The binder covers a stretch of a helix-turn-helix transcriptional regulator from Bacillaceae: a helix tip rich in lysine and arginine, a loop with two leucines, an acidic helix and a neighboring hydrophobic patch. The binder is an antibody Fv. Its heavy- and light-chain residues are marked HC and LC, unmarked residues are the target's, and numbering is sequential along each chain. Nothing here has been made or tested, so all structures and binding effects are predictions.

Target: MSYQKRDNLLKARKKRLLSQEEVASAIGIKRVFYNRIENGKSDPQLTIVKKLAVFFEESMDELFS

Starting design, the first running best: VH: QVQLVQSGAEVKKPGSSVKVSCKASGGTSAYSITSWVRQAPGQGLEWMGWINPKFGTTNYAQKFQGRVIITADESSNTAYMELNSLKSEDTAVYYCAKWELRLVRVGGISKVKLTDIWGQGTMVTVSS VL: DIVLTQTPLSLPVSLGDQASISCRSSQSLVSDDGINGLHWYLQKPGQSPKLLIYKGSYRESGVPDRFSGSGSGTDFTLKISRVEAEDLGVYFCSQTVEGGRQTFGAGTKLELK

Modelled complex:
């Protein structure tokens, strides 16, 4: 299985000076699960994708492309 | 600018509960949490917990887990902190504080700005 | 919980002095990818706390550049290059690392000799 980091999600977080824990806590998921999403090791449900889009104020397409 | 106005001082008996309100007068960013921090007379700051109103998520300090309930009403821009089973050592000033992160553009470059706004504090006195 | 230890607890100064306040944490406050979770607050007498420095070294809006934050890992320092009367009060370090939870140091009172 090819591991491809979600660079746009990573950039959105880092530009805001947020840790993975801070993002995960804000939207109500475990940090370990957020880490897997960001590193491309897990495909989140649409509800989680929508929460991240709302949180970062960016489109789902931009964050997950 | 966001402004936080808290409810008035309260005098309570041991064993009772108190609910302090914190009304915000402005909009919020996507990362905007309301924290509750208390300060006993002559003492330092003690974090109690926070809520992110946009997602309804909460975190509580272990010391207060089971005794504190933090809620928010988005329609009125008001957060609440309820502390149950009050003891004399709960006598303190209770603050709400709002953390906001915004991206701002400066000369075509996006930069983060953190803003931290505190309410005026609410004195809660617990005595028999 | 992460414990923050501030030194000194009381720091008497003359106006114009340089002041240095230390905060040591029981665990690293910098994430694996470099996000610093250490903040500094000032509480003046009779007032609410106010944020001075966030994420290790970033000054909050309106904070003069005589304030600087430095450090990494577990050891952090707040410096004031020339103390002014408006700087007097109690300084707290704070962290927001573990589970989004926050803790505060015990405070350092900056006061006139």
């Amino acid at each position: 299985m090819s591991y491809q980091k979600r660079d746009n999600l990573l950039k959105a977080r880092k530009k805001r000076l947020l840790s993975q824990e801070e993002v995960a806590s804000a939207i109500g998921i475990k940090r370990v699960f957020y880490n897997r999403i960001e590193n491309g090791k897990s495909d989140p449900q649409l509800t989680i994708v929508k929460k991240l889009a709302v949180f970062f104020e960016e489109s789902m397409d931009e964050l997950f492309s | 600018q966001v402004q936080l106005v808290q409810s008035g001082a309260e005098v309570k008996k041991p064993g009772s509960s108190v609910k302090v309100s914190c009304k915000a007068s402005g909009g919020t960013s996507a990362y905007s949490i309301t924290s509750w921090v208390r300060q006993a007379p002559g003492q330092g700051l003690e974090w109690m917990g926070w809520i992110n109103p946009k997602f309804g998520t909460t975190n509580y300090a272990q010391k207060f887990q089971g005794r504190v309930i933090i809620t928010a009403d988005e329609s009125s821009n008001t957060a609440y902190m309820e502390l149950n089973s009050l003891k004399s050592e709960d006598t303190a000033v209770y603050y709400c504080a709002k953390w906001e992160l915004r991206l701002v553009r400066v000369g075509g470059i996006s930069k983060v700005k953190l803003t931290d706004i505190w309410g005026q504090g609410t004195m809660v006195t617990v005595s028999s | 919980d992460i414990v923050l230890t501030q030194t000194p607890l009381s720091l008497p100064v003359s106006l114009g002095d340089q002041a240095s306040i230390s905060c040591r944490s029981s665990q690293s406050l910098v994430s694996d990818d470099g996000i610093n979770g250490l903040h500094w607050y000032l509480q003046k007498p009779g007032q609410s706390p106010k944020l001075l420095i966030y994420k290790g070294s970033y000054r909050e809006s309106g904070v003069p550049d005589r304030f600087s934050g430095s450090g990494s890992g577990t050891d952090f320092t707040l410096k004031i290059s020339r103390v002014e009367a408006e700087d007097l009060g109690v300084y707290f370090c704070s962290q927001t690392v573990e589970g989004g939870r926050q803790t505060f140091g015990a405070g350092t009172k900056l006061e006139l000799k």

## Variant 1

HC Phe55 rests against Ile27, Lys51, Val54 and Phe55, LC Tyr58 lies on Leu17, and LC Thr96 grazes Glu22. What do HC F55L, LC Y58I and LC T96V do?

Prediction: The variant is predicted to bind worse and is dropped. HC Leu55 keeps the same partners, and LC Asp33 gains a salt bridge to Lys14, but LC Ile58 only brushes Leu17. Thinner coverage of that leucine may contribute, though no mutation is isolated.

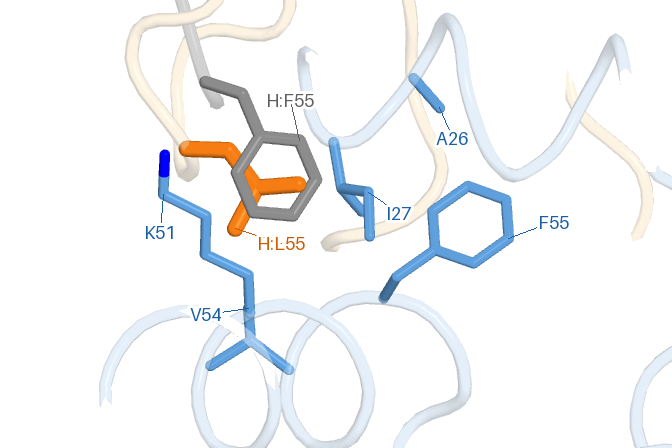
HC F55L beside Ile27, Lys51, Val54 and Phe55, with the old side chain gray, the new one orange and target residues blue. Here and below, any dashes link polar atoms that lie close in one sampled model; the description keeps to bonds found in a majority of the models.

## Variant 2

HC Tyr31 contacts Leu18, Ala26 and Phe55, HC Trp50 meets Ser25, HC Leu103 lies along Lys15 and Arg16, and LC Gly100 skims Glu21 and Ser25. How do HC Y31E, W50Y and L103I fare with LC G100D?

Prediction: Predicted affinity decreases sharply, and the starting design stays. No reliable complex emerges. Plausibly, one new carboxylate suits the hydrophobic patch poorly and the other is repelled by Glu21.

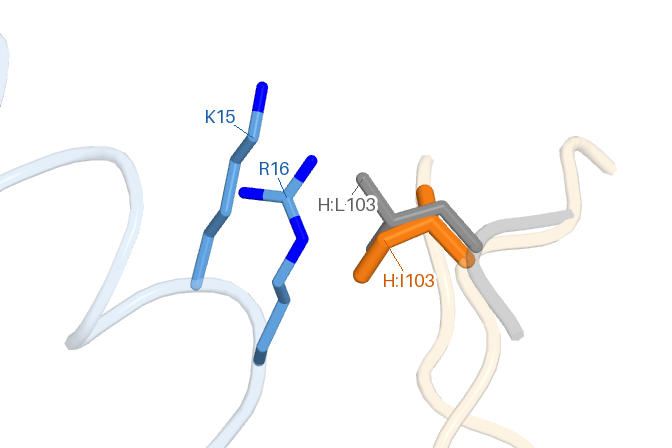
HC L103I near Lys15 and Arg16.

## Variant 3

LC Asp33 forms a salt bridge with Arg13, contacts Lys14, hydrogen-bonds to it through the backbone, and sits near the like-charged Glu38. Does LC D33E matter?

Prediction: It is expected to hurt and is not kept. The salt bridge and the nearby like charge remain, but the hydrogen bond disappears. The extra methylene probably spoils the local fit.

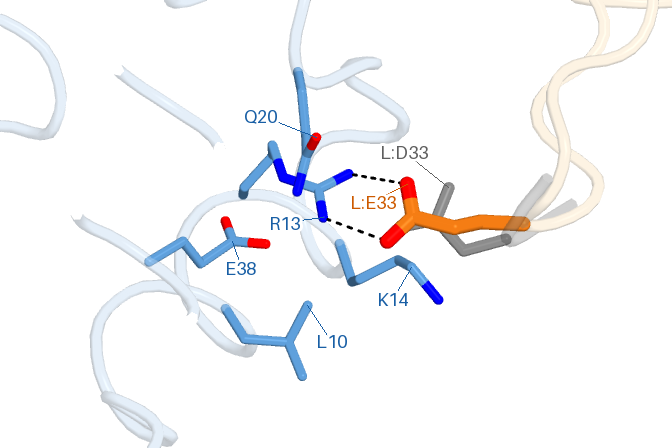
LC D33E with Arg13, Lys14 and Glu38.

## Variant 4

HC Phe55 covers the hydrophobic patch, LC Tyr58 touches Leu17, and LC Val97 and Gly99 lightly brush Glu21. What follows from HC F55L with LC Y58M, V97I and G99R?

Prediction: The set comes out far behind in the prediction and is discarded. Its placement is too uncertain to reveal a cause, although arginine may be too bulky for the glycine's position.

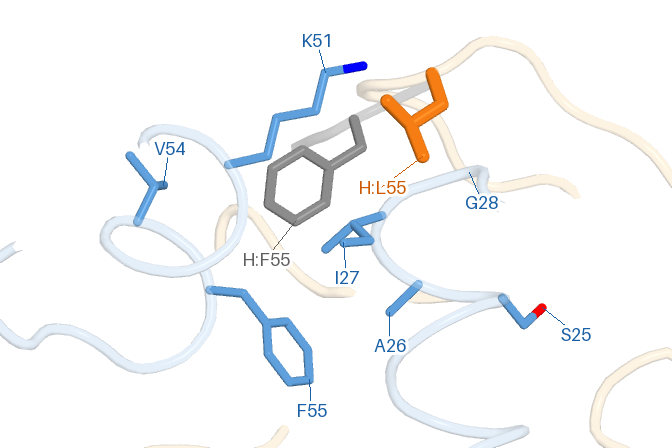
HC F55L near Ile27, Lys51, Val54 and Phe55.

## Variant 5

LC Val97 only just reaches Glu21. What is the effect of LC V97Y?

Prediction: It is predicted to be harmful, so valine stays. The ring adds no real contact, HC Leu101 shifts from Leu18 to Arg16, and LC Asp33 loses its hydrogen bond to Lys14. The cost seems indirect, perhaps from displaced loops.

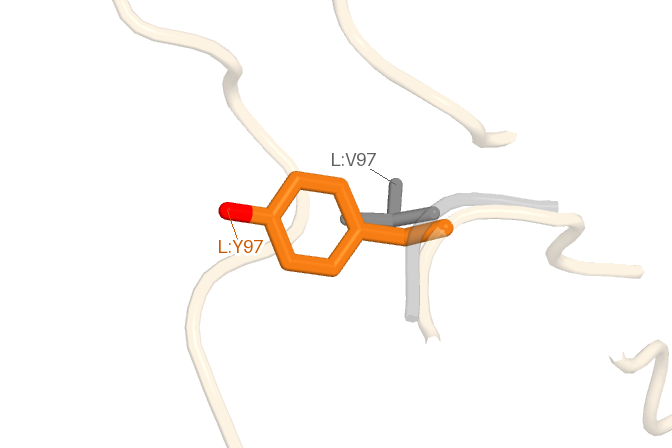
LC V97Y, with no target residue near enough to draw.

## Variant 6

HC Val112 sits against Arg16 and Leu17, while HC Asn52 grazes Ala26, LC Thr96 grazes Glu22 and LC Val97 grazes Glu21. How do HC N52G and V112N combine with LC T96D and V97W?

Prediction: This variant is predicted to bind much worse and is set aside. With no dependable structure, the suspects include a polar amide facing Leu17 and an acid facing Glu22.

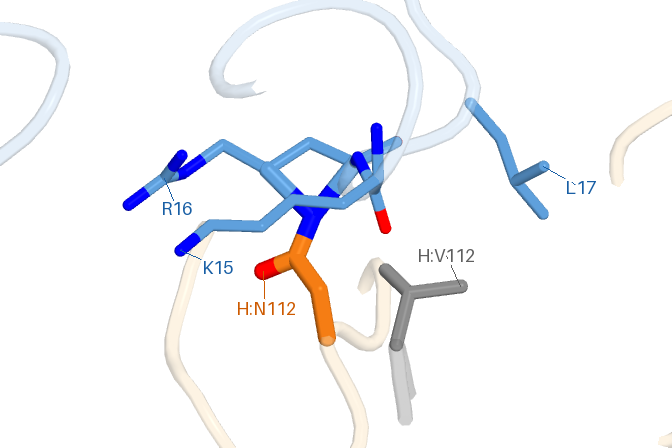
HC V112N near Lys15, Arg16 and Leu17.

## Variant 7

HC Trp50 touches Ser25, LC Ile35 nestles among Lys14, Leu17, Leu18 and Ser19, and LC Gly99 skims Glu21 and Ser25. What about HC W50S with LC I35D and G99Y?

Prediction: These are expected to hurt badly, leaving the running best unchanged. The binder's position is unresolved. Removing a large ring and pressing a charge against two leucines could each be costly.

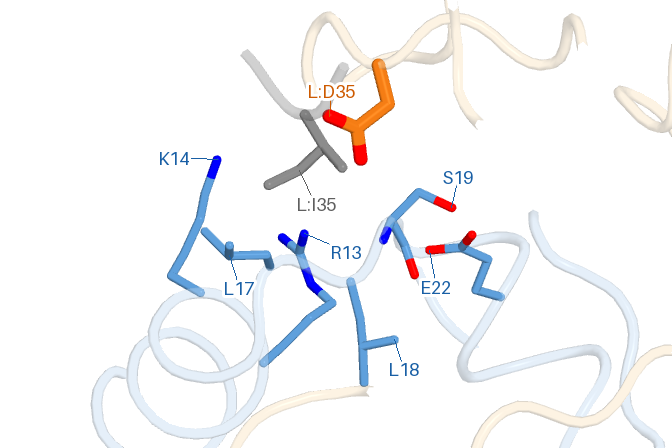
LC I35D with Lys14, Leu17, Leu18 and Ser19.

## Variant 8

HC Asn52 borders Ala26, HC Phe55 lies on the hydrophobic patch, LC Ile35 contacts the leucine loop, and framework residue LC Tyr54 brushes Leu17. Where do HC N52L and F55K with LC I35L and Y54L lead?

Prediction: Predicted affinity decreases greatly, and none is retained. No trustworthy arrangement is found. The lysine is a likely culprit, bringing positive charge to a nonpolar surface beside Lys51.

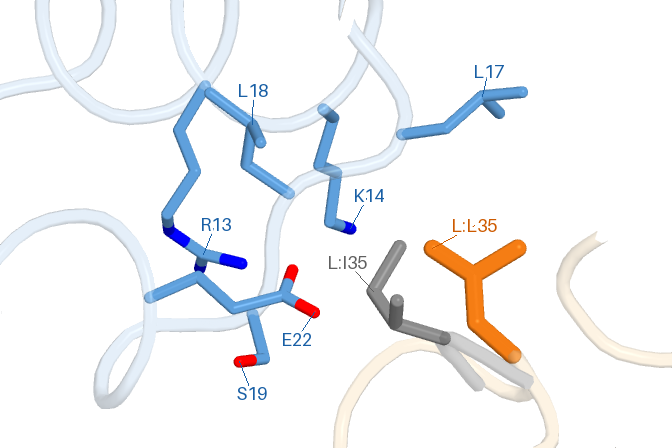
LC I35L with Lys14, Leu17, Leu18 and Ser19.

## Variant 9

HC Ala30 lightly touches Val54, Phe55 and Glu57, HC Val112 contacts Arg16 and Leu17, and LC Glu98 has no lasting partner on the target. What do HC A30G, HC V112P and LC E98Q change?

Prediction: The variant comes out ahead in the prediction and becomes the running best. HC Gly30 makes a backbone hydrogen bond to Glu57, which also gains a salt bridge from HC Lys54. HC Pro112 keeps valine's partners, and LC Gln98 remains unengaged. Glycine may let the loop approach Glu57, though the three mutations share the credit.

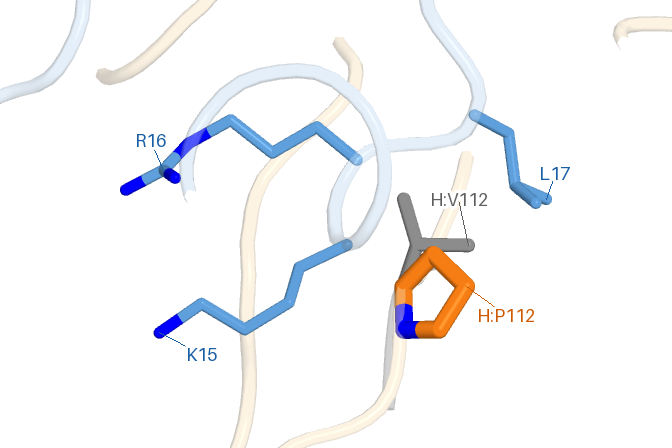
HC V112P near Lys15, Arg16 and Leu17.

## Variant 10

HC Gly30 now bonds to Glu57, HC Trp50 meets Ser25, and HC Phe55 contacts Ile27, Lys51, Val54 and Phe55. How do HC G30M, W50H and F55Y compare?

Prediction: They are predicted to be very harmful, so variant 9 stands. Both links to Glu57 vanish, HC His50 loses steady hold of the target, and HC Tyr55 trades Val54 and Phe55 for Gly28. The heavy chain appears to slip from this end of the site.

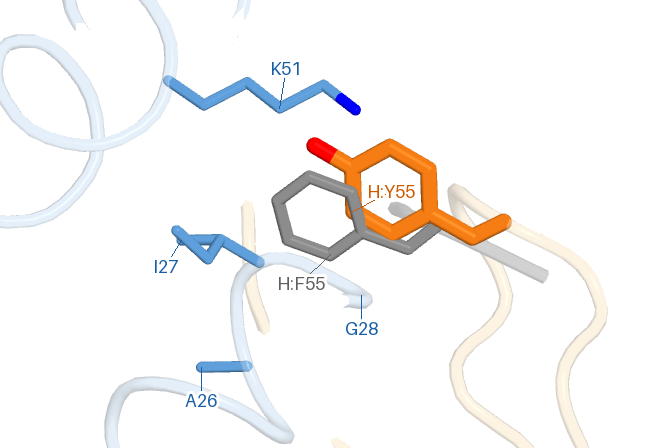
HC F55Y with Ala26, Ile27, Gly28 and Lys51, the old binder overlaid on the new pose.

## Variant 11

HC Tyr31 touches Leu18, Ala26 and Phe55, HC Phe55 covers the patch, and LC Gly37 and Gly100 make no consistent contact. What results from HC Y31I and F55L with LC G37M and G100F?

Prediction: The variant is predicted to bind better, and all four mutations join the running best. LC Met37 and Phe100 both reach Glu22. HC Ile31 keeps only Phe55, while HC Leu55 keeps Ile27, Lys51 and Val54. HC Trp99 picks up Leu18, and HC Asn52 and LC Asp32 bond to the target backbone, though LC Asp33 loses its bond to Lys14. Filling space around Glu22 may outweigh the losses. HC F55L also appears in two discarded variants, so its own effect is unclear.

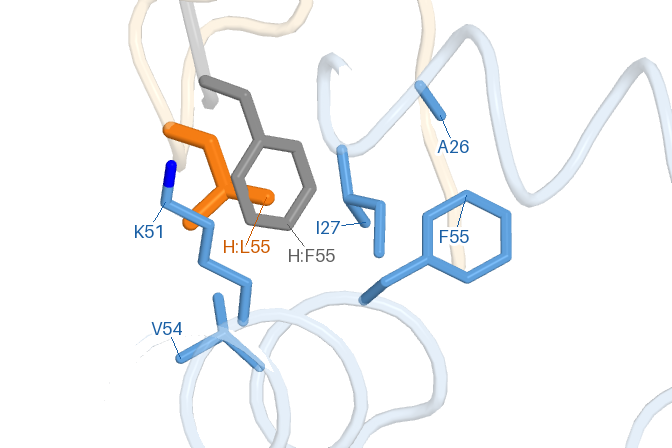
HC F55L beside Ile27, Lys51, Val54 and Phe55.

## Variant 12

HC Lys54 contacts Val54 and pairs with Glu57, LC Ser31 grazes Ser19, LC Tyr58 lies on Leu17, and LC Gly99 skims Glu21, Glu22 and Ser25. What happens with HC K54R and LC S31R, Y58T and G99E?

Prediction: The combination falls far behind in the prediction, and variant 11 remains. The complex cannot be modelled with confidence. Glutamate beside two target glutamates is one plausible cause.

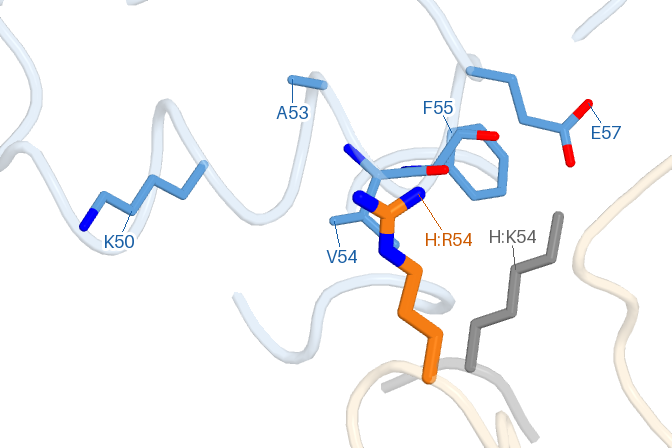
HC K54R near Val54, Phe55 and Glu57, the variant overlaid on the earlier pose.

## Variant 13

HC Asn52 hydrogen-bonds to the backbone of Ala26. What does HC N52F do?

Prediction: It is expected to help, and this variant becomes the running best. The ring settles against Ala26 and Phe55. Covering these nonpolar residues apparently outweighs losing both the asparagine's bond and one from LC Asp32 to the Glu21 backbone.

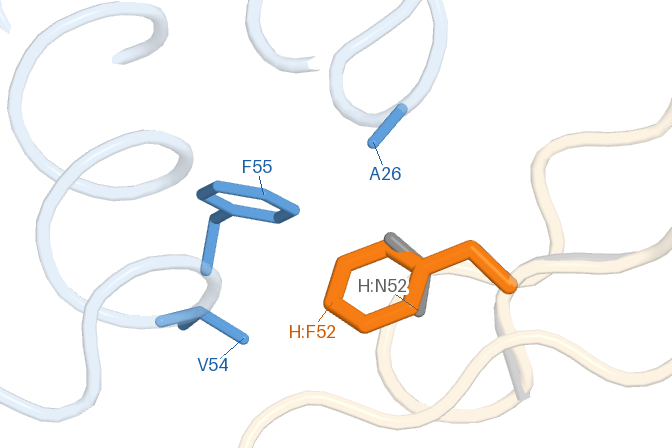
HC N52F with Ala26, Val54 and Phe55.

## Variant 14

HC Leu101 touches Arg16 and Leu18, while LC Ile35 and Tyr58 both contact Leu17. How do HC L101I, LC I35L and LC Y58N fare?

Prediction: Together they are predicted to be harmless but bring no clear gain, so variant 13 stays. HC Ile101 gives up Leu18 as LC Leu35 acquires it, LC Asn58 scarcely reaches Leu17, and HC Ile31 adds Phe56. The gains and losses may cancel, and LC Tyr58 seems dispensable in this setting.

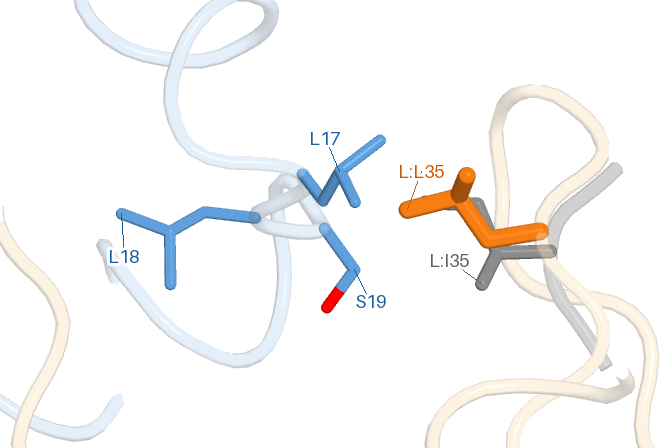
LC I35L with Leu17, Leu18 and Ser19.

## Variant 15

HC Leu55 contacts Ile27, Lys51 and Val54, LC Tyr54 brushes Leu17, and LC Tyr58 rests on it. What comes of HC L55K with LC Y54H and Y58F?

Prediction: Predicted affinity decreases steeply, and the mutations are dropped. HC Lys55 loses Ile27, and HC Phe52 and Thr57 lose side-by-side contact with Ala26. LC His54, Phe58 and Ile35 all come away from Leu17, although HC Pro112 regains it. As in variant 8, lysine probably suits the patch poorly, but the light-chain mutations may contribute.

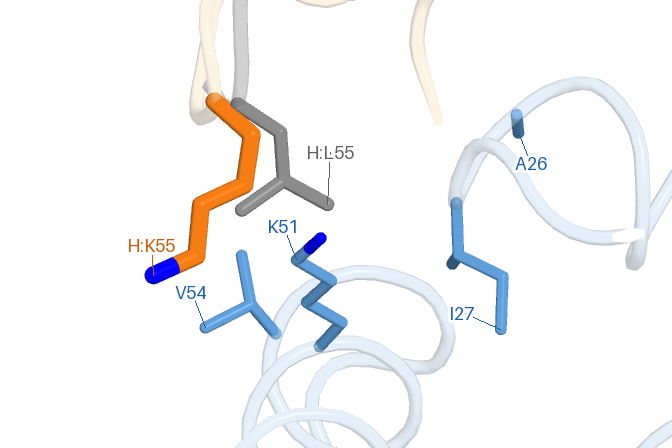
HC L55K with Ala26, Ile27, Lys51 and Val54.

## What the target wants

Variant 13 is the best design overall. It carries HC A30G, Y31I, N52F, F55L and V112P with LC G37M, E98Q and G100F, has a confidently modelled interface, and is predicted to bind far better than the starting design.

Final design: VH: QVQLVQSGAEVKKPGSSVKVSCKASGGTSGISITSWVRQAPGQGLEWMGWIFPKLGTTNYAQKFQGRVIITADESSNTAYMELNSLKSEDTAVYYCAKWELRLVRVGGISKPKLTDIWGQGTMVTVSS VL: DIVLTQTPLSLPVSLGDQASISCRSSQSLVSDDGINMLHWYLQKPGQSPKLLIYKGSYRESGVPDRFSGSGSGTDFTLKISRVEAEDLGVYFCSQTVQGFRQTFGAGTKLELK

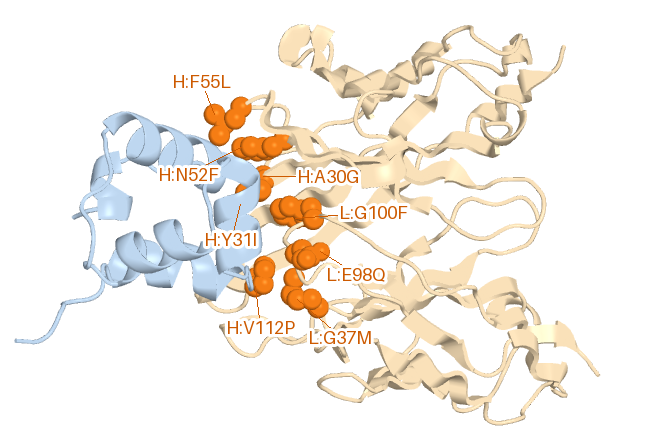
The final complex, with the target pale blue, the binder pale orange and side chains that differ from the start as orange spheres.

The predictions favor nonpolar side chains over Ala26, Ile27, Val54 and Phe55: HC Ile31, HC Leu55 and especially HC Phe52, the only gain traced to a single mutation. HC Trp50 and Thr57 flank them at Ser25 and Ala26. The stretch from Lys15 to Leu18 also takes hydrophobic partners, namely HC Trp99, Leu101, Leu103 and Pro112 and LC Ile35 and Tyr58, with some room for substitution.

Around these, the favored design pairs charges: LC Asp33 with Arg13, LC Asp32 with Arg31, LC Lys55 with Glu22, and HC Lys54 with Glu57. It also places glycine at HC 30 beside Glu57, and bulky nonpolar residues at LC 37 and 100 against Glu22.

The predictions argue directly against glutamate at LC 33 and tyrosine at LC 97. More tentatively, since the evidence comes from combined mutations, they disfavor charges on the hydrophobic surfaces, acids near Glu21 and Glu22, and replacing HC Trp50 or LC Gly99.